Side-chain substitutions in an antibody Fv against a Catellatospora DUF2188 protein

The target is a DUF2188 domain-containing protein from Catellatospora, possibly just one domain of it. The site covers several strand residues and the adjoining loops, and is rich in charged side chains.

Target sequence: MQRTVYRVMPAGQKWELREGERVVASHDRKEDLVNQARQTARDSKPSQLVIHDGEGRVEDESTYQDDPFPPAG

Starting Fv: VH: QVQLQQSGPELVRPGASVKISCKASGYSFLENVMNWVKQRPGQGLEWIGWIFPLYGITKYNEKFKGKATLTVDKSSSTAFMQLSSLTSEDSAVYFCATWYGDDEIYWGQGTTVTVSS VL: DIVMTQAAFSNPVTLGTSASISCRSSKSLVNSKGKIYLYWYLQRPGQSPQLLIYRVSNRASGVPDRFSGSGSGTDFALRISRVEAEDVGVYYCGQSSHHPTTFGTGTKLELK

Folding the sequences together gives this model.
């Protein structure tokens, strides 16, 4: 099962959320975009979210995957 | 091992353009920014900008907007810098450098550009 | 832009003794995450720069333990114990805590 990879990247004066090469959201404030990015990745499991800083370094990385054996219910 | 191999020296006329290359190997080229740095003879270092190869996203030092254009060829793991409207101020050694993680920085061997009047 | 200030020359040193090279920034290099992206590089004659120290005080891979970095805020230093002939060159500090990345003008290490 392939994971969807999301990246938060600086882009000019804004920040972009990318799914592969596609821009799926942008915000002026990084914190607002990161909040949206986490929700987007959680809603698209299995997924990975990579957050870059303003100089392009990887700042944080998270993986979202459903429990393969969830509680009955 | 990380290697950054730059193209050879360039002798160019004022007003022309030049494109120098930086071929990368030994790390994940697509997922790490490539930086470019200028060093004039006997002077310090000036950061020009970076490109994130996977997306082609760039960030430039304001001093070099309109002077430098950064591109990549993903299939050959090669970064390029084009310098336009050359003047004697552009005569320098130019380095590519990658941040492989925040704790490893690797530099190419440098490319000398000489703008002769 | 953040100005990084270095003296053009170190005090001349005798082989086997210590050298210290200072770097001062025009603004605190503590970023919004509390990190300091302050680096030290050595450029030997005819060579490209080589990373010595990252994030103030961490030695890069393969760098001898006689190199050490220290400092905080705006004041930083590189110390070289037991200077060897191969340590001759120009030392640059550089910062990437704030856009744009900037470098000091370099300090040339001279031997007596």

All structures and binding outcomes here are computed, and none has been checked by experiment. Numbering is sequential along each chain. Binder residues carry HC or LC for the heavy or light chain, and unprefixed residues are the target's.

In the starting model, HC Phe52, HC Tyr55 and HC Ile57 of CDR-H2 gather around Met9, while HC Trp50 lies against Pro10, Glu55 and Gly56. Salt bridges join HC Glu31 to Arg7, HC Lys59 to Glu55, HC Lys74 to Glu21 and LC Lys33 to Glu59. HC Trp99, LC Tyr37 and LC Ser96 meet Arg57. This design is the first incumbent, the best so far, from which a mutant is made and against which it is judged.

Engineered into the incumbent, HC Y100E/D102N/I105T is predicted to tighten binding greatly. All three substitutions are in CDR-H3. HC Asp102 only grazes Arg57, whereas asparagine rests against it and hydrogen bonds to the Val58 backbone, and HC Trp99 loses its contact with Arg57. An amide can donate a hydrogen bond where a carboxylate cannot, which may explain the gain. The other two positions make no lasting contact before or after, but could still contribute. This mutant becomes the incumbent.

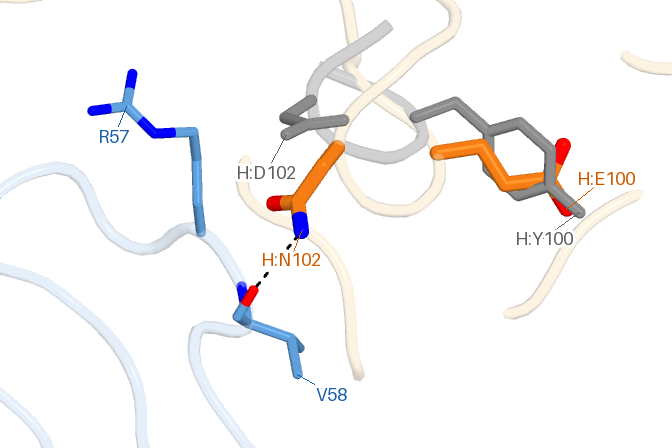
HC D102N and HC Y100E with Arg57 and Val58, with old side chains in gray, new ones in orange and target residues in blue. Dashes in these pictures mark polar contacts in a single prediction; some don't hold up in repeat predictions, and the text doesn't count them.

There is reason to expect that HC V33S/F52L/N102S makes binding much weaker. In the incumbent, HC Val33 of CDR-H1 touches Gly56, HC Phe52 lies against Arg7, Met9 and His52, and HC Asn102 holds Arg57 and Val58. The mutant cannot be placed reliably on the target. Shrinking three contacting side chains plausibly removes too much packing.

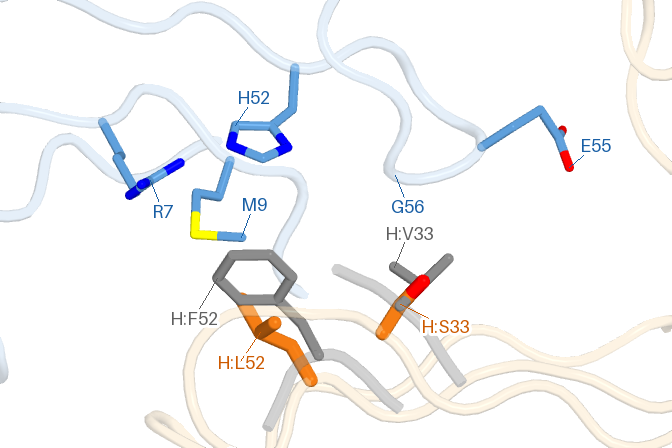
HC F52L and HC V33S with Arg7, Met9, His52, Glu55 and Gly56.

HC L54K/Y55G with LC H99N makes predicted binding much weaker. HC Leu54 only brushes Arg7 and Glu21, but HC Tyr55 spans Arg7, Met9, Arg18, Gly20 and Glu21, and LC His99 of CDR-L3 hydrogen bonds to Glu55. No dependable complex emerges. Removing the whole tyrosine side chain is a reasonable suspect, though it is not tested alone.

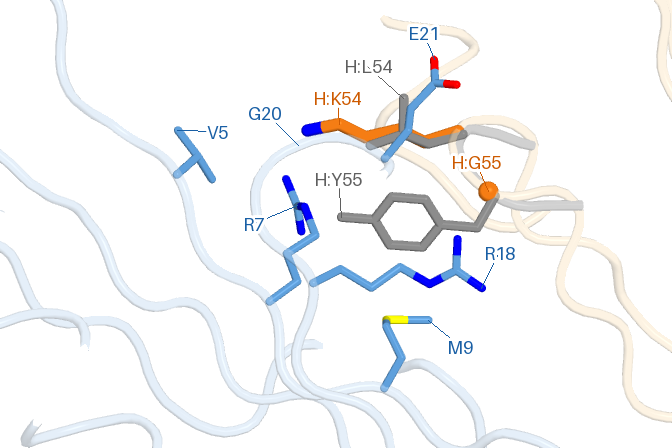
HC Y55G and HC L54K, overlaid on the incumbent's pose, with Arg7, Met9, Arg18, Gly20 and Glu21.

If the binder undergoes HC Y55L, its complex is expected to form about as readily. Leucine keeps contact with Arg18 and Glu21 but gives up Arg7, Met9 and Gly20, including a hydrogen bond to the Gly20 backbone. HC Ile57 now also reaches Arg18. A medium-sized hydrophobic residue seems sufficient here, and the incumbent stays.

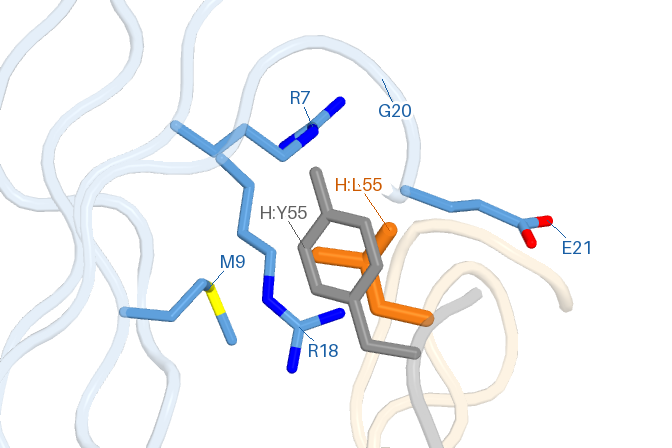
HC Y55L with Arg7, Met9, Arg18, Gly20 and Glu21.

When HC Y55F is modeled, the stability of the complex is essentially unaffected. Phenylalanine covers the same residues as tyrosine and loses only the hydrogen bond to Gly20, again suggesting that this bond adds little. Tyrosine is retained.

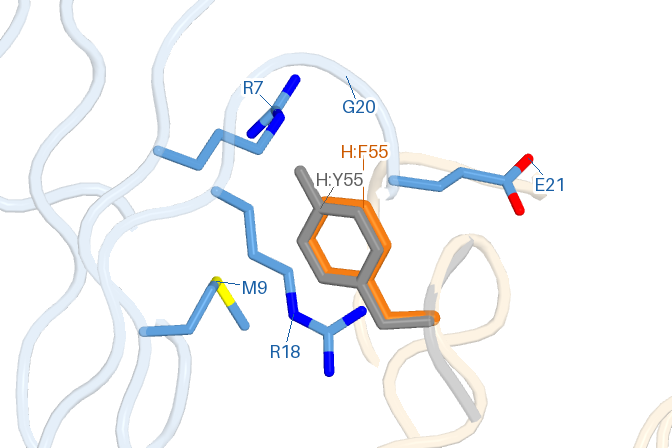
HC Y55F with Arg7, Met9, Arg18, Gly20 and Glu21.

Of the incumbent and the HC F52L mutant, the better predicted binder is the incumbent, by a wide margin. Without the ring against Arg7, Met9 and His52, the Fv finds no convincing position. Arginine, methionine and histidine all interact well with a flat aromatic face, which leucine lacks. This substitution alone could account for the HC V33S/F52L/N102S result.

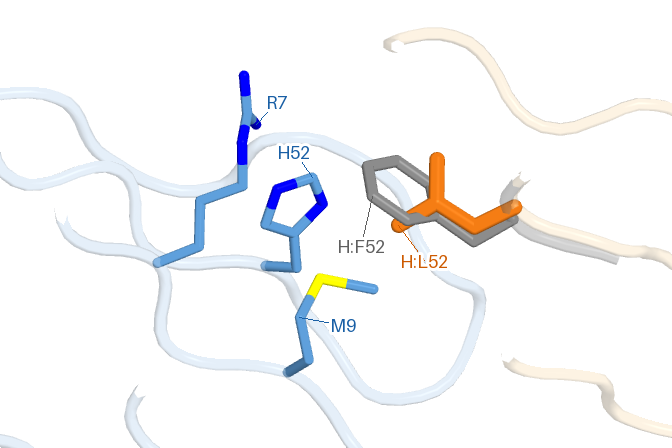
HC F52L, overlaid on the incumbent's pose, with Arg7, Met9 and His52.

Introduced into the incumbent, HC F52V is predicted to loosen binding sharply. Valine is shorter still, and again the binding mode is uncertain. With both aliphatic replacements faring badly, hydrophobicity alone appears insufficient for this patch.

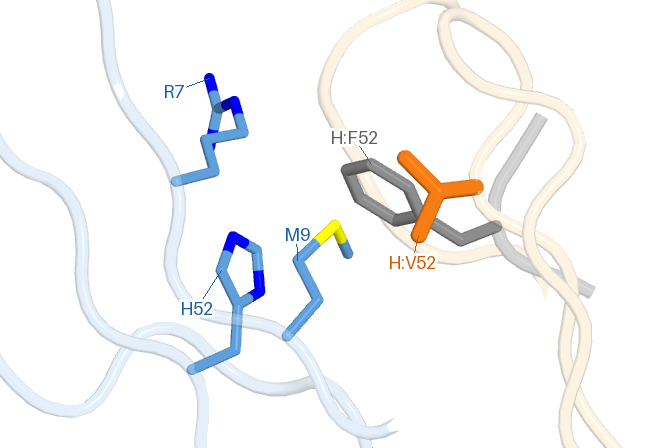
HC F52V with Arg7, Met9 and His52.

HC K59F with LC Y37D/S96K can be expected to make binding much weaker. HC Phe59 trades the Glu55 salt bridge and a hydrogen bond to the Gly54 backbone for packing against Pro10, Ala11 and Gly12. In CDR-L1, LC Asp37 hardly reaches Arg57, which the tyrosine lay against. LC Lys96 touches Glu55, but puts a positive charge beside Arg57 where serine offered hydrogen bonds. Some packing appears elsewhere, yet HC Glu31 loses Arg7 and HC Tyr55 loses Met9 and Arg18. The lost polar pairings probably outweigh the new packing.

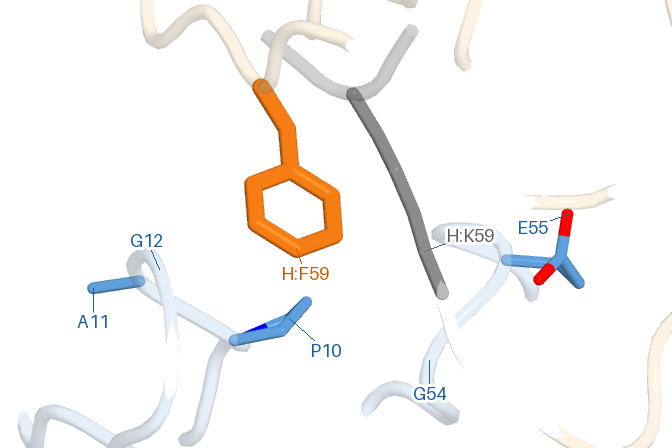
HC K59F with Pro10, Ala11, Gly12, Gly54 and Glu55.

HC Y55F/N102D with LC S96D makes computed binding far weaker, leaving no trustworthy arrangement to inspect. Since HC Y55F is tolerated alone, suspicion falls on the loss of HC Asn102 and LC Ser96, which both engage Arg57. Aspartate might seem a natural partner for arginine, but here charge apparently cannot replace their particular hydrogen bonds.

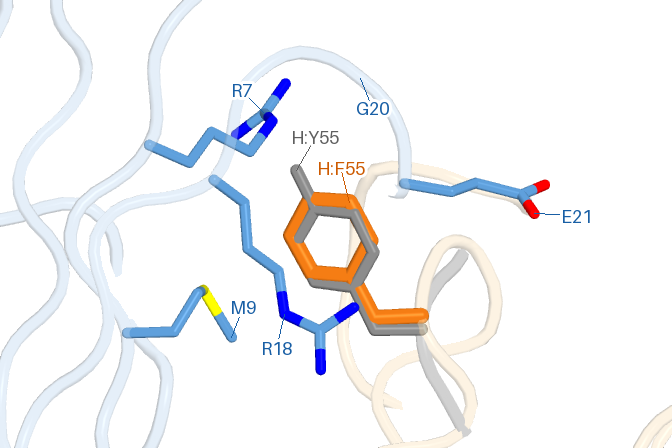
HC Y55F beside Arg7, Met9, Arg18, Gly20 and Glu21.

If the binder takes on LC H99K, its complex is predicted to form far less readily. The histidine hydrogen bonds to Glu55, and lysine could in principle form a salt bridge there, but the mutant has no well-defined placement. The contacts do not explain this, although histidine's compact shape may matter.

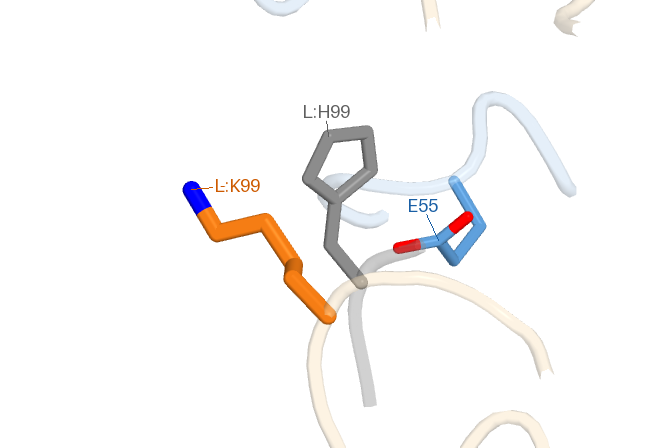
LC H99K with Glu55.

When HC W99R is modeled, the complex is stabilized. The incumbent's tryptophan has no lasting target contact, while arginine hydrogen bonds to the Glu55 backbone and lies against Arg57. That brings like charges close together, but guanidinium groups can stack, and the new contacts presumably outweigh the repulsion. HC Ile57 also picks up Arg18. This mutant becomes the incumbent.

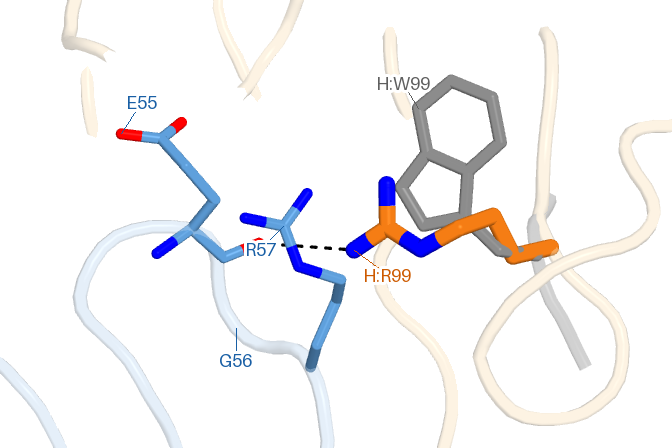
HC W99R with Glu55, Gly56 and Arg57.

Between the incumbent and the mutant carrying HC S28N/G101N with LC S32D, neither is predicted to be the clearly better binder. These positions, in CDR-H1, CDR-H3 and CDR-L1, make no persistent target contact in either design, which likely explains the tie. The substitutions are not kept.

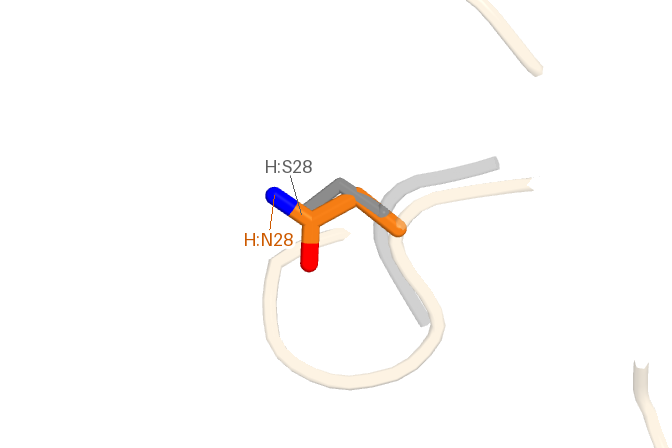
HC S28N, with no target residue near enough to draw.

Built into the incumbent, HC R99D/N102Y with LC H99Y is predicted to loosen binding greatly. It replaces HC Arg99 and HC Asn102, which bond to the backbones of Glu55 and Val58, and LC His99, which by now only skims Glu55. The resulting complex is too uncertain to read. Lost backbone bonds, an acid near Glu55 and two bulky rings could each contribute.

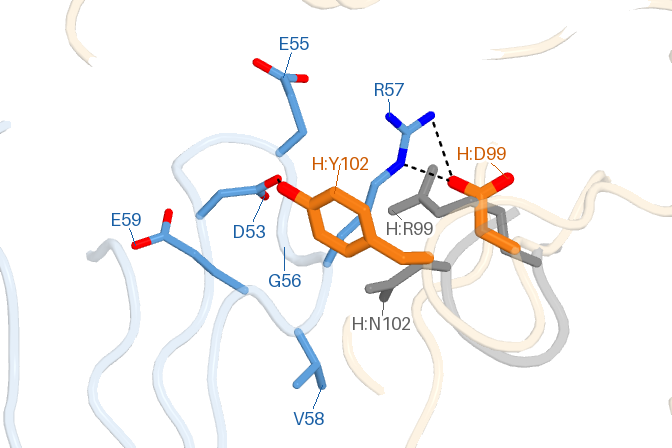
HC N102Y and HC R99D with Asp53 and Glu55 through Glu59.

There is reason to expect much weaker binding from HC W50L/R99N with LC S96R. HC Trp50 normally covers Pro10, Glu55 and Gly56 and hydrogen bonds to Glu55, which a leucine side chain cannot do. HC Asn99 has less reach than arginine, and LC Arg96 would put a positive charge where serine bonds to Arg57. No reliable complex is found, and these possible causes cannot be separated.

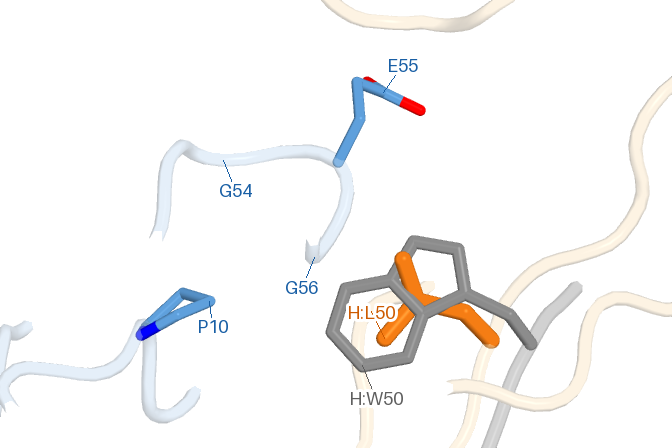
HC W50L with Pro10, Gly54, Glu55 and Gly56.

HC R99F/E100D/N102D makes predicted binding weaker. Neither HC Phe99 nor HC Asp102 keeps a steady hold on the target, so the backbone hydrogen bonds and Arg57 packing at these positions disappear. HC position 100 stays out of contact either way, which points to the other two substitutions without singling one out.

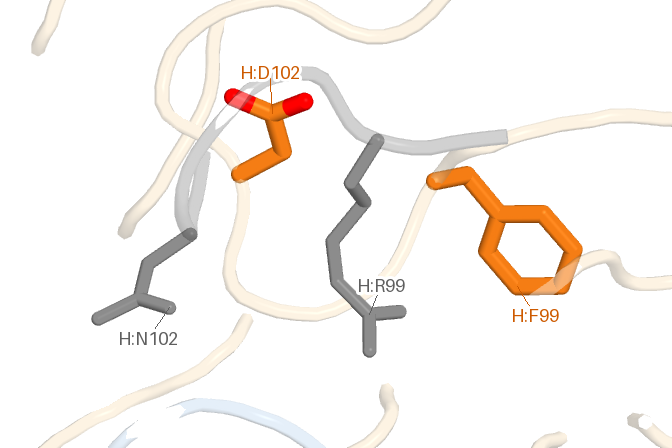
HC R99F and HC N102D, with the incumbent overlaid on the mutant's pose and no target residue near enough to draw.

If the binder undergoes HC S28N alone, its complex is expected to form about as readily. Neither side chain engages the target. HC Val33 slips off Gly56 and HC Trp50 loses its bond to the Glu55 backbone, with no evident cost, and the incumbent stays.

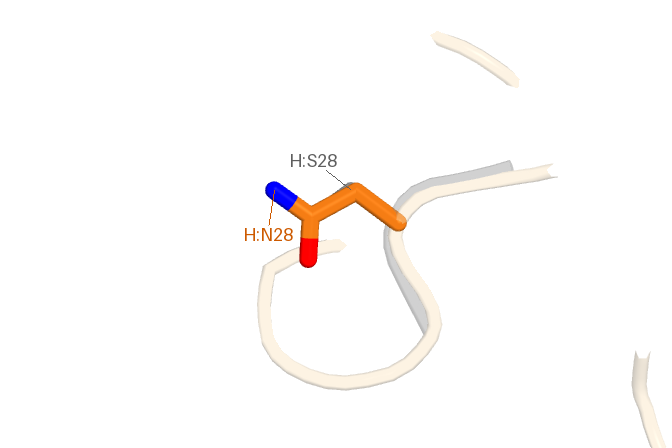
HC S28N, with no target residue within drawing range.

The best design overall is the starting Fv with HC W99R/Y100E/D102N/I105T. It is predicted to bind far better than the start, though confidence in its modeled interface is only moderate.

Final Fv: VH: QVQLQQSGPELVRPGASVKISCKASGYSFLENVMNWVKQRPGQGLEWIGWIFPLYGITKYNEKFKGKATLTVDKSSSTAFMQLSSLTSEDSAVYFCATREGNDETYWGQGTTVTVSS VL: DIVMTQAAFSNPVTLGTSASISCRSSKSLVNSKGKIYLYWYLQRPGQSPQLLIYRVSNRASGVPDRFSGSGSGTDFALRISRVEAEDVGVYYCGQSSHHPTTFGTGTKLELK

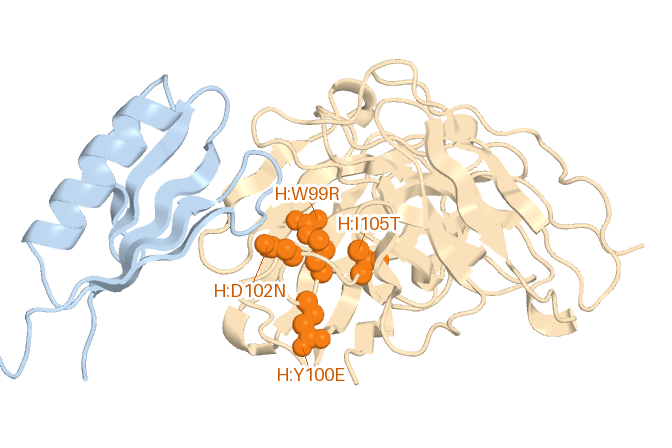
The whole final complex, with the target in pale blue, the binder in pale orange and side chains changed from the start as orange spheres.

Against this target, the predictions favor an aromatic ring at HC 52, facing Arg7, Met9 and His52. HC 55 is more forgiving, accepting tyrosine, phenylalanine or leucine. Along the loop from Gly54 to Val58, they favor well-placed hydrogen bonding side chains. Single substitutions support HC Arg99 and LC His99, while the case for HC Asn102, HC Trp50, HC Lys59 and LC Ser96, and for the LC Tyr37 ring against Arg57, rests on combined changes.

They disfavor leucine or valine at HC 52 and, less certainly, glycine at HC 55. They also argue against choosing residues by charge alone: every mutant that introduces aspartate at a position touching Arg57 fares worse, as does lysine at LC 99 near Glu55, while an arginine that reaches the Glu55 backbone improves predicted binding even beside Arg57.